A phenylalanine flanked by acidic residues, in a loop near the C-terminus, is the landmark of this site. The target is a Vibrio bifunctional hydroxymethylpyrimidine kinase/phosphomethylpyrimidine kinase, or possibly one domain of it, and the binder is an antibody Fv. Nothing here has been tested at the bench, so all structures and binding outcomes are computed.

Target sequence: MPMADVIVSSKYVLEQFTGVKISDVESATQACQKALEMGPKLILVTNIELEEHFTMMLATPKSIYISQRPMLDFETPPAGVGELTAVVFTTCLVKRMSPVAALRHTNNAVYGVLELTYDNGSSELETIAGQYEFVEPTFDFPVKKLMALSMV

Starting Fv: VH: EVQLVESGAEVKKPGSSVKVSCMASGGSVRRQAFSWVRQAPGQGLEWMGGILSRLGLLNYAQKFQGRVTITADASTSTVYMELSSLRSEDTAVYYCARVVLLPDGGRINWVMKVWGQGTTVTVSS VL: QSALTQPASLSGSPGQSITISCSGSSSDGINMDMLSWYQQHPGKAPKLIIYDVDYRPSGVSDRLSGSKSGTTASLTISGLQAEDEADYYCSSIDSKDRVVFGGGTKLTVL

Folding the sequences together gives this model.
Amino acid sequence: MPMADVIVSSKYVLEQFTGVKISDVESATQACQKALEMGPKLILVTNIELEEHFTMMLATPKSIYISQRPMLDFETPPAGVGELTAVVFTTCLVKRMSPVAALRHTNNAVYGVLELTYDNGSSELETIAGQYEFVEPTFDFPVKKLMALSMV
Amino acid sequence: EVQLVESGAEVKKPGSSVKVSCMASGGSVRRQAFSWVRQAPGQGLEWMGGILSRLGLLNYAQKFQGRVTITADASTSTVYMELSSLRSEDTAVYYCARVVLLPDGGRINWVMKVWGQGTTVTVSS
Amino acid sequence: QSALTQPASLSGSPGQSITISCSGSSSDGINMDMLSWYQQHPGKAPKLIIYDVDYRPSGVSDRLSGSKSGTTASLTISGLQAEDEADYYCSSIDSKDRVVFGGGTKLTVL
Repeated sequence: MPMADVIVSSKYVLEQFTGVKISDVESATQACQKALEMGPKLILVTNIELEEHFTMMLATPKSIYISQRPMLDFETPPAGVGELTAVVFTTCLVKRMSPVAALRHTNNAVYGVLELTYDNGSSELETIAGQYEFVEPTFDFPVKKLMALSMV
Repeated sequence: EVQLVESGAEVKKPGSSVKVSCMASGGSVRRQAFSWVRQAPGQGLEWMGGILSRLGLLNYAQKFQGRVTITADASTSTVYMELSSLRSEDTAVYYCARVVLLPDGGRINWVMKVWGQGTTVTVSS
Repeated sequence: QSALTQPASLSGSPGQSITISCSGSSSDGINMDMLSWYQQHPGKAPKLIIYDVDYRPSGVSDRLSGSKSGTTASLTISGLQAEDEADYYCSSIDSKDRVVFGGGTKLTVL
């Protein structure tokens, strides 16, 4: 898949592009479907916060997928999580992983780094101390396929 | 890439203890999760327990509670399983495994992704 | 007695598809949504082939697939080959997040 067809977007940026306010899985799906109509073939929404969970959504023309992780209660959240997420996901695609496998690995790796950062009490992402999380993540979160929503 | 190398075969008498070691190269025993699984001759797999030191996660199978101790030593990159009060029924191959933890809905599964070669422990008088 | 029930043995011919079942006990709180499958050739350590019901790790043949219906998980091997002759174990967790293995299925390829 050409990288020009891939968008990695924060919730906020996607809301601005589509005019859809994202407050749950259903509205996030609607925003992704609108964005797909604009030309891209693959969309990753990196930061949907739903209750106690941090949710990533992957949208393809055929299906919507999510992967969730626990929210970590940082006193001061570290900077650069969105950038790390985009780099890991893009790297997975360049290595020719399927989009679903890339979603799964990205959530796992980012959580592994975040959880280590949290456990160490660090103010900066522990990308060096957590470098093994990019190869073999400690935690593996499920990817859930949502039904095709083209009729909804 | 993590490789797991277990200690050599052991012959033990009933009533004694055995401590099997598992050296993990290419990873961190403090930061990674591990399990021990055994297999008696001609029998199926039995999970003994698992550890993730950094998070203080330690879980033992009910059957081995009170007899098994699983530890990790970051300075030697080694995970240990010690089984006490040995009986002839403890004759088995003992595997260490690097685990990927699968959390879902407040539950955690210990999935054994990389396996050691196994350590044969024979308990006989 | 395992809380995960598998047939003790199955056989199939080269080129056929075969399905190995694994049924959980609801009374023991077995989580069938977290089901894994392991393959073990004689004298070798087990190998993870399926986890999370249907997820196949890299390096595992696409002839192997997992599924679940209710409290029964299934491992399907299509296009049977001699190398598929092995013992197969399903696994998940009980209500206290302790790992449970099924009793194992010996697959013979005739």

Numbering runs sequentially along each chain. That phenylalanine is target F139, in the loop from E136 to P142, which CDR-H3 lies along. Heavy-chain R31 and R54 face a helical patch of target E115, L116 and D119, while light-chain D52 and Y55 meet target R104.

## Mutant 1

For heavy-chain R30H+R98H+L101Y+P103I, predicted binding deteriorates sharply relative to the starting design. In the original, R98 forms a salt bridge with target E136, L101 makes backbone hydrogen bonds with target T138 and D140, and both L101 and P103 rest against target F139. R30 has no stable contact. The mutant cannot be placed reliably, and the loss cannot be pinned on any one edit.

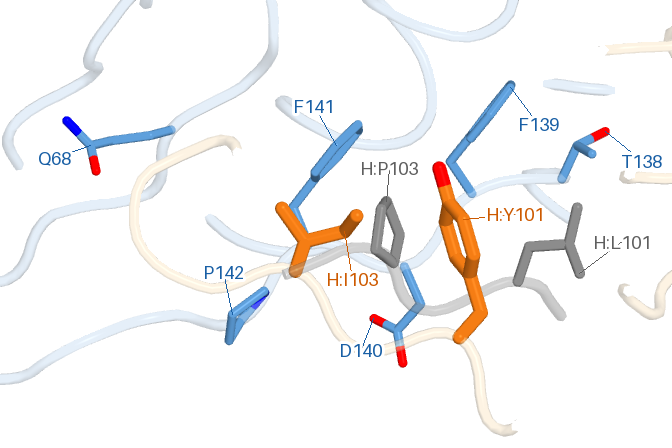
Heavy-chain L101Y+P103I near target T138, F139, D140 and F141, with old side chains gray, new ones orange and target residues blue. These views use one predicted model apiece and draw its polar contacts as dashes; the description keeps to bonds found in a majority of the models.

## Mutant 2

The computed verdict on heavy-chain R98Q is reduced binding. Glutamine can hydrogen bond, but it lacks the charge that pairs arginine with target E136. No dependable pose emerges, so the lost salt bridge is a likely explanation that the structure cannot confirm.

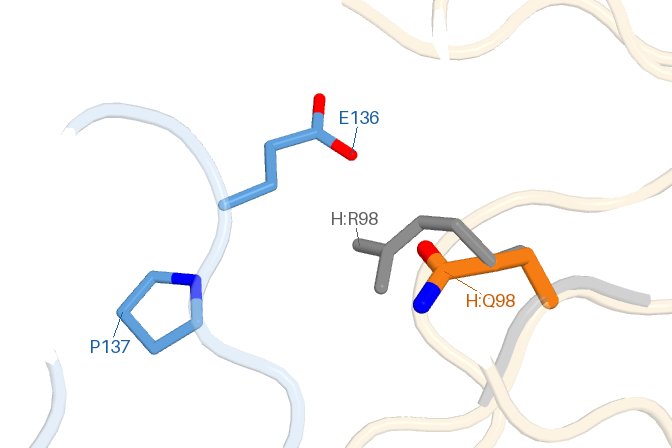
Heavy-chain R98Q, overlaid on the earlier design's pose, beside target E136 and P137.

## Mutant 3

Under heavy-chain V100F, predicted affinity goes down. Valine fits against target F139 and D140, whereas the mutant's position on the target is uncertain. An aromatic ring may be too bulky this close to the loop.

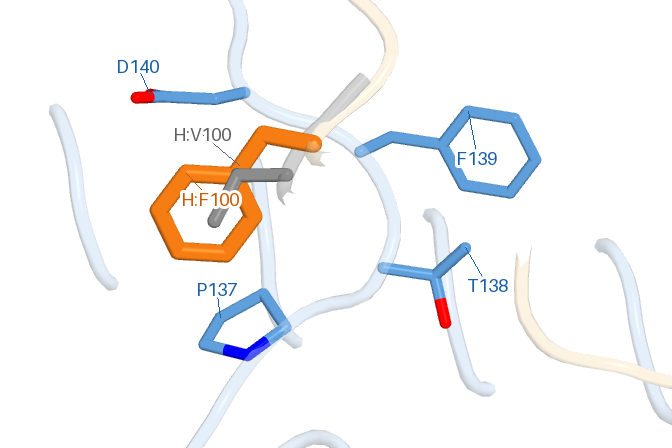
Heavy-chain V100F beside target P137, T138, F139 and D140.

## Mutant 4

Heavy-chain V99I renders the modelled binder less sticky. Valine only grazes target T138, and the isoleucine version yields no trustworthy pose, so the contacts do not explain the drop. The starting design is still the best so far.

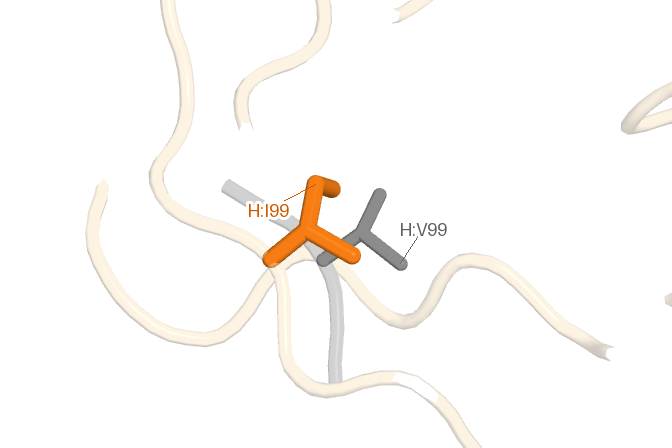
Heavy-chain V99I, with no target residue close enough to be drawn.

## Mutant 5

A quick read on heavy-chain R54H+V99T+V100T plus light-chain Y55F is that it helps predicted binding. Heavy-chain position 54 gives up salt bridges with target E115 and D119 and contact with L116, and the histidine instead packs against and hydrogen bonds to E115. Heavy-chain R30 and R31 now pair with target D119, and heavy-chain Q32 reaches target Y132.

The threonines, similar in shape to valine, keep the old contacts. Light-chain F55 stays on target R104 and adds A101. No single edit can take the credit, and all four carry forward in the best design so far.

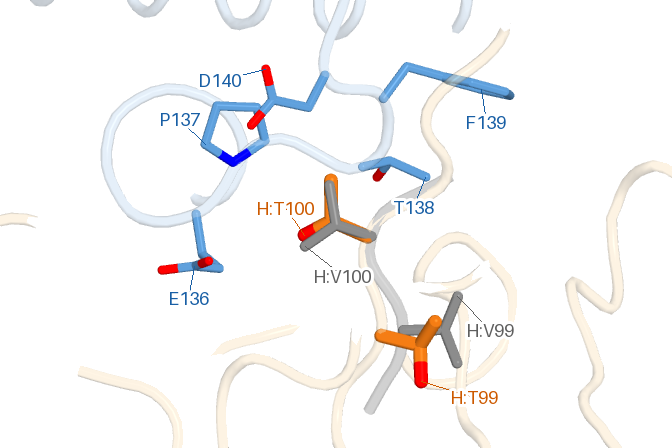
Heavy-chain V99T+V100T alongside the target loop from E136 to D140.

## Mutant 6

Following heavy-chain P103V, predicted binding is greatly enhanced. Proline touches target F139 and F141. Valine keeps only the F141 packing but gains a backbone-to-backbone hydrogen bond with target D140. Heavy-chain L102 and light-chain D52 also settle against target P142.

Proline has no backbone NH to donate, so replacing it plausibly extends the strand-like pairing that heavy-chain L101 begins. This edit is kept.

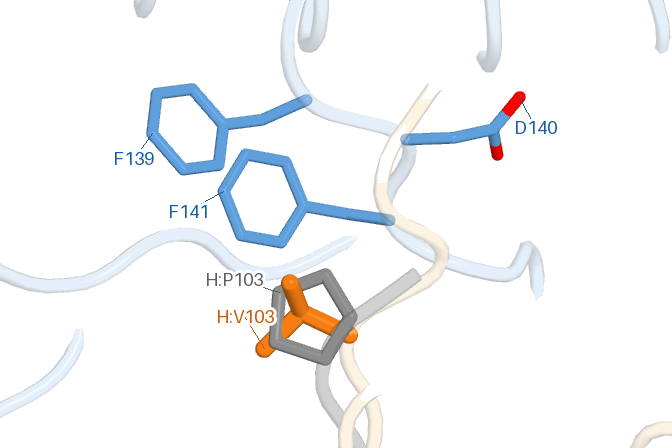
Heavy-chain P103V next to target F139, D140 and F141.

## Mutant 7

For the heavy-chain D104Y variant, binding probably deteriorates in the model. Aspartate lies against target P142 and forms a salt bridge with K144. Tyrosine touches both and hydrogen bonds to the lysine, but that apparently does not make up for the lost charge pair. D104 stays.

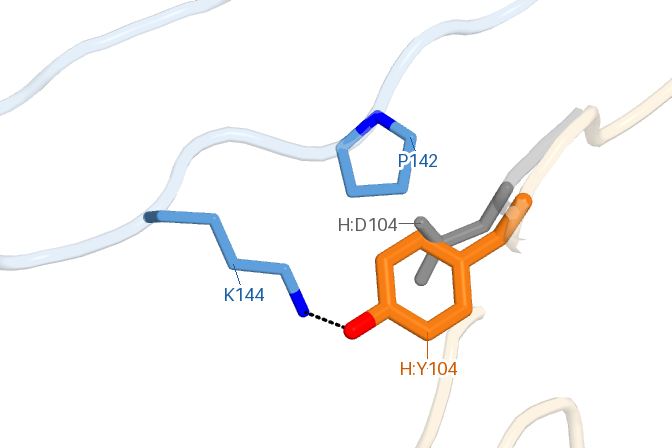
Heavy-chain D104Y beside target P142 and K144.

## Mutant 8

The verdict on heavy-chain R31G+T100I+V103P plus light-chain L35V is greatly reduced predicted binding. Glycine removes the side chain that engages target E115, L116, D119 and Y132. Isoleucine replaces a threonine that now hydrogen bonds to the backbone of target P137, and proline undoes the previous gain at position 103. Light-chain L35 has no consistent contact. With no reliable pose for the mutant, these suspects cannot be separated.

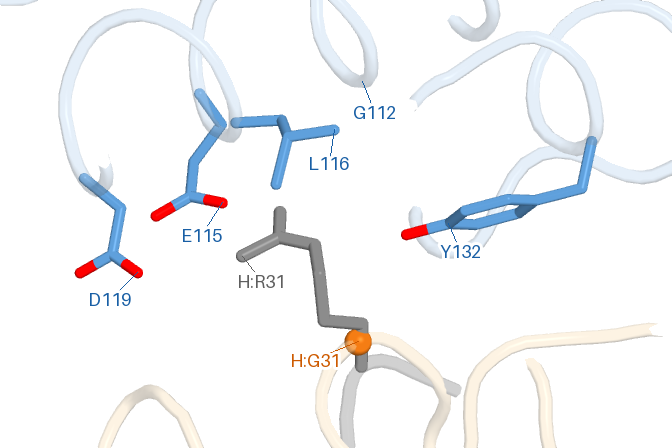
Heavy-chain R31G facing target E115, L116, D119 and Y132.

## Mutant 9

Under heavy-chain L55R, computed affinity goes up. Leucine leans on target F139, while arginine forms a salt bridge with target E115. Heavy-chain R30 loses its pairing with target D119, and light-chain D52 leaves target P142.

The trade is probably worthwhile because the acidic helix suits a positive charge and heavy-chain L101 still covers F139. This becomes the best design so far.

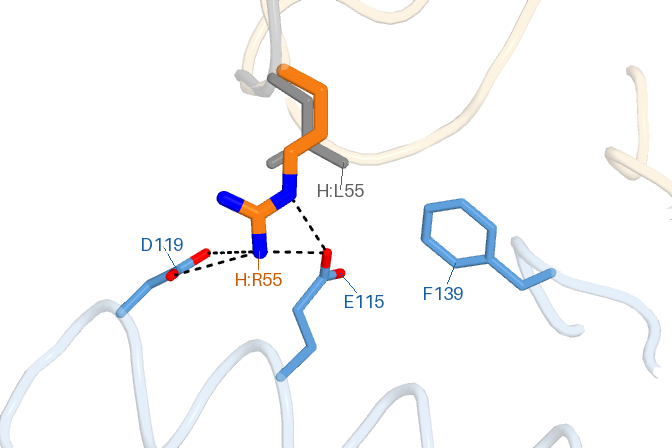
Heavy-chain L55R near target E115, D119 and F139.

## Mutant 10

Light-chain Y51N leaves the binder about as sticky as before, according to the prediction. This framework tyrosine both packs against and hydrogen bonds to target D140, and asparagine retains just the hydrogen bond. The ring may be dispensable, although a new salt bridge between heavy-chain K113 and target E136 could be compensating. The edit is not carried forward.

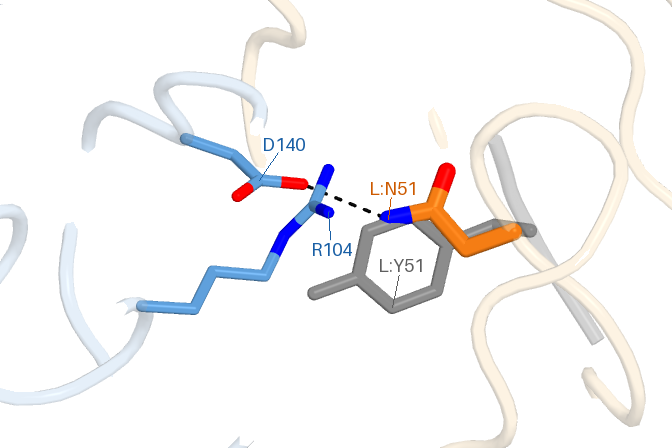
Light-chain Y51N near target R104 and D140.

## Mutant 11

At a glance, heavy-chain R31G alone seems to hurt predicted binding badly. The backbone hydrogen bond to target T138 survives, but the salt bridges with E115 and D119 and the packing on L116 and Y132 disappear. Heavy-chain S28 also leaves target Y132, and heavy-chain R98 loses its salt bridge with target E136.

Heavy-chain R30 and H54 pick up target D119 without rescuing the result, which suggests that R31 anchors this side of the interface.

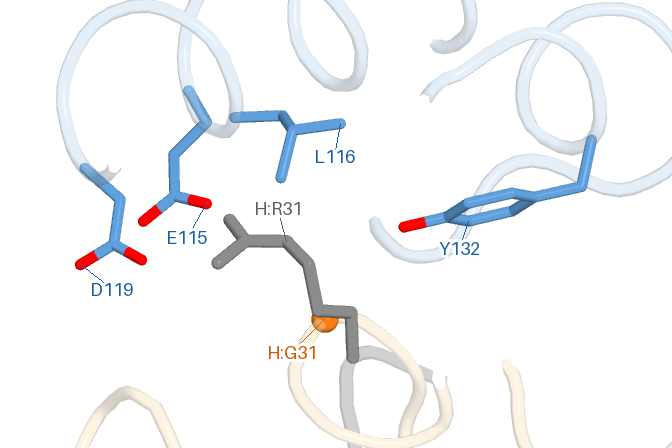
Heavy-chain R31G opposite target E115, L116, D119 and Y132.

## Mutant 12

Following heavy-chain T100Y, modelled binding is reduced. Threonine hydrogen bonds to the backbone of target P137 and sits against D140. Tyrosine instead packs on P137 and hydrogen bonds to E136. Heavy-chain K113 gains a salt bridge with target E136, but heavy-chain L102 comes off target P142. Together with V100F, this suggests that position 100 needs to stay small.

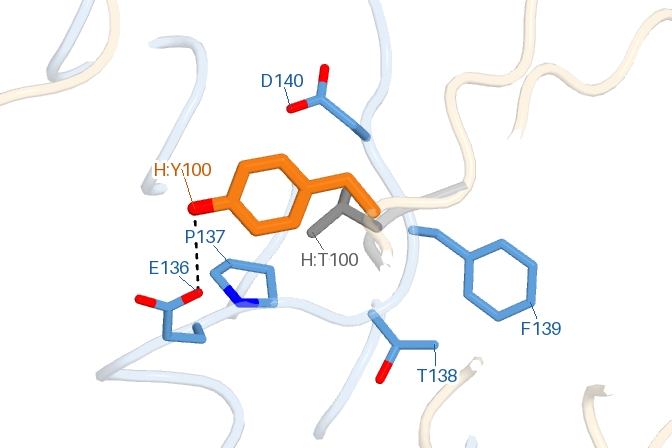
Heavy-chain T100Y against the target loop from E136 to D140.

## Mutant 13

For heavy-chain R31L, binding is expected to deteriorate. Leucine preserves the packing on target L116 and the backbone bond to T138, but it cannot pair with E115 or D119. Heavy-chain R30 takes up D119, while position 31 and heavy-chain S28 and Q32 all lose target Y132.

The drop is milder than with glycine, so arginine probably contributes through both its hydrocarbon stem and its charged tip.

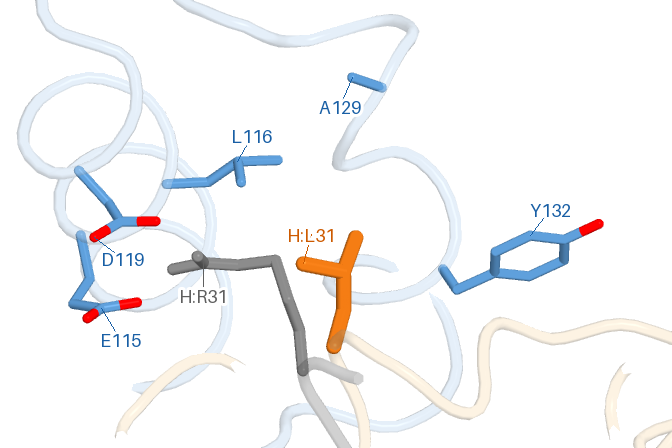
Heavy-chain R31L near target E115, L116, D119 and Y132.

## Mutant 14

The predicted verdict on light-chain F55W is essentially unchanged binding. Tryptophan keeps the contacts with target A101 and R104 and extends to target V100. Meanwhile, heavy-chain R31 trades its salt bridge with target E115 for a hydrogen bond to N120. The larger ring appears tolerated without a net benefit, so F55 stays.

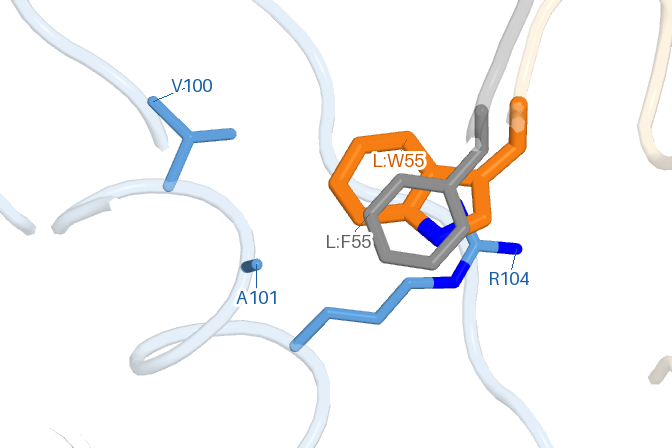
Light-chain F55W against target V100, A101 and R104.

## Mutant 15

Under heavy-chain R31L+Q32S+V103I plus light-chain Y51H, predicted affinity goes far down. Leucine again forfeits the salt bridges at position 31. Serine merely brushes target T138, whereas glutamine packs on Y132 and hydrogen bonds to the E136 backbone. Heavy-chain S28 loses target Y132 too, although heavy-chain R30 and H54 gain target D119.

Heavy-chain I103 keeps the backbone bond to target D140 and adds F139 contact, and light-chain H51 keeps its hydrogen bond to D140 but not the packing. The fall exceeds that of R31L alone, so the other edits probably add to it, though none is isolated.

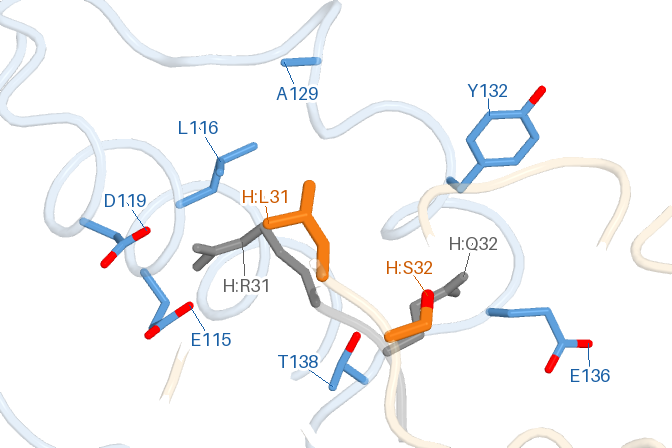
Heavy-chain R31L+Q32S near target E115, L116, D119, Y132, E136 and T138.

## What the target wants

The best design overall is mutant 9, which carries heavy-chain R54H+L55R+V99T+V100T+P103V plus light-chain Y55F. It has a confidently modelled interface and is predicted to bind far better than the start.

Final Fv: VH: EVQLVESGAEVKKPGSSVKVSCMASGGSVRRQAFSWVRQAPGQGLEWMGGILSHRGLLNYAQKFQGRVTITADASTSTVYMELSSLRSEDTAVYYCARTTLLVDGGRINWVMKVWGQGTTVTVSS VL: QSALTQPASLSGSPGQSITISCSGSSSDGINMDMLSWYQQHPGKAPKLIIYDVDFRPSGVSDRLSGSKSGTTASLTISGLQAEDEADYYCSSIDSKDRVVFGGGTKLTVL

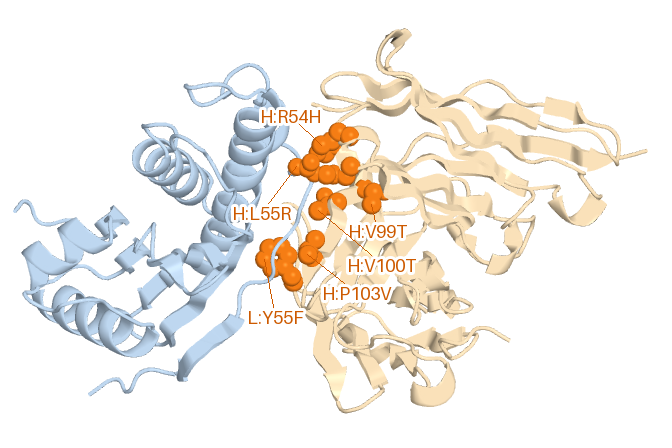
The final complex, with the target pale blue, the binder pale orange and side chains that differ from the start as orange spheres.

The predictions favor a CDR-H3 that pairs backbone to backbone with target T138 and D140. Heavy-chain L101 and V103 supply that pairing while covering target F139 and F141, with a small residue such as threonine at heavy-chain position 100.

Around this core, they favor complementary charges: heavy-chain R31 for target E115 and D119, heavy-chain R55 for E115, heavy-chain R98 for E136 and heavy-chain D104 for K144. On the light chain, D52 and an aromatic at 55 meet target R104, and position 51 accepts either tyrosine or asparagine as a hydrogen-bond partner for target D140.

On the heavy chain, the predictions argue against proline at 103, aromatics at 100, isoleucine at 99, and giving up the charge at 31, 98 or 104.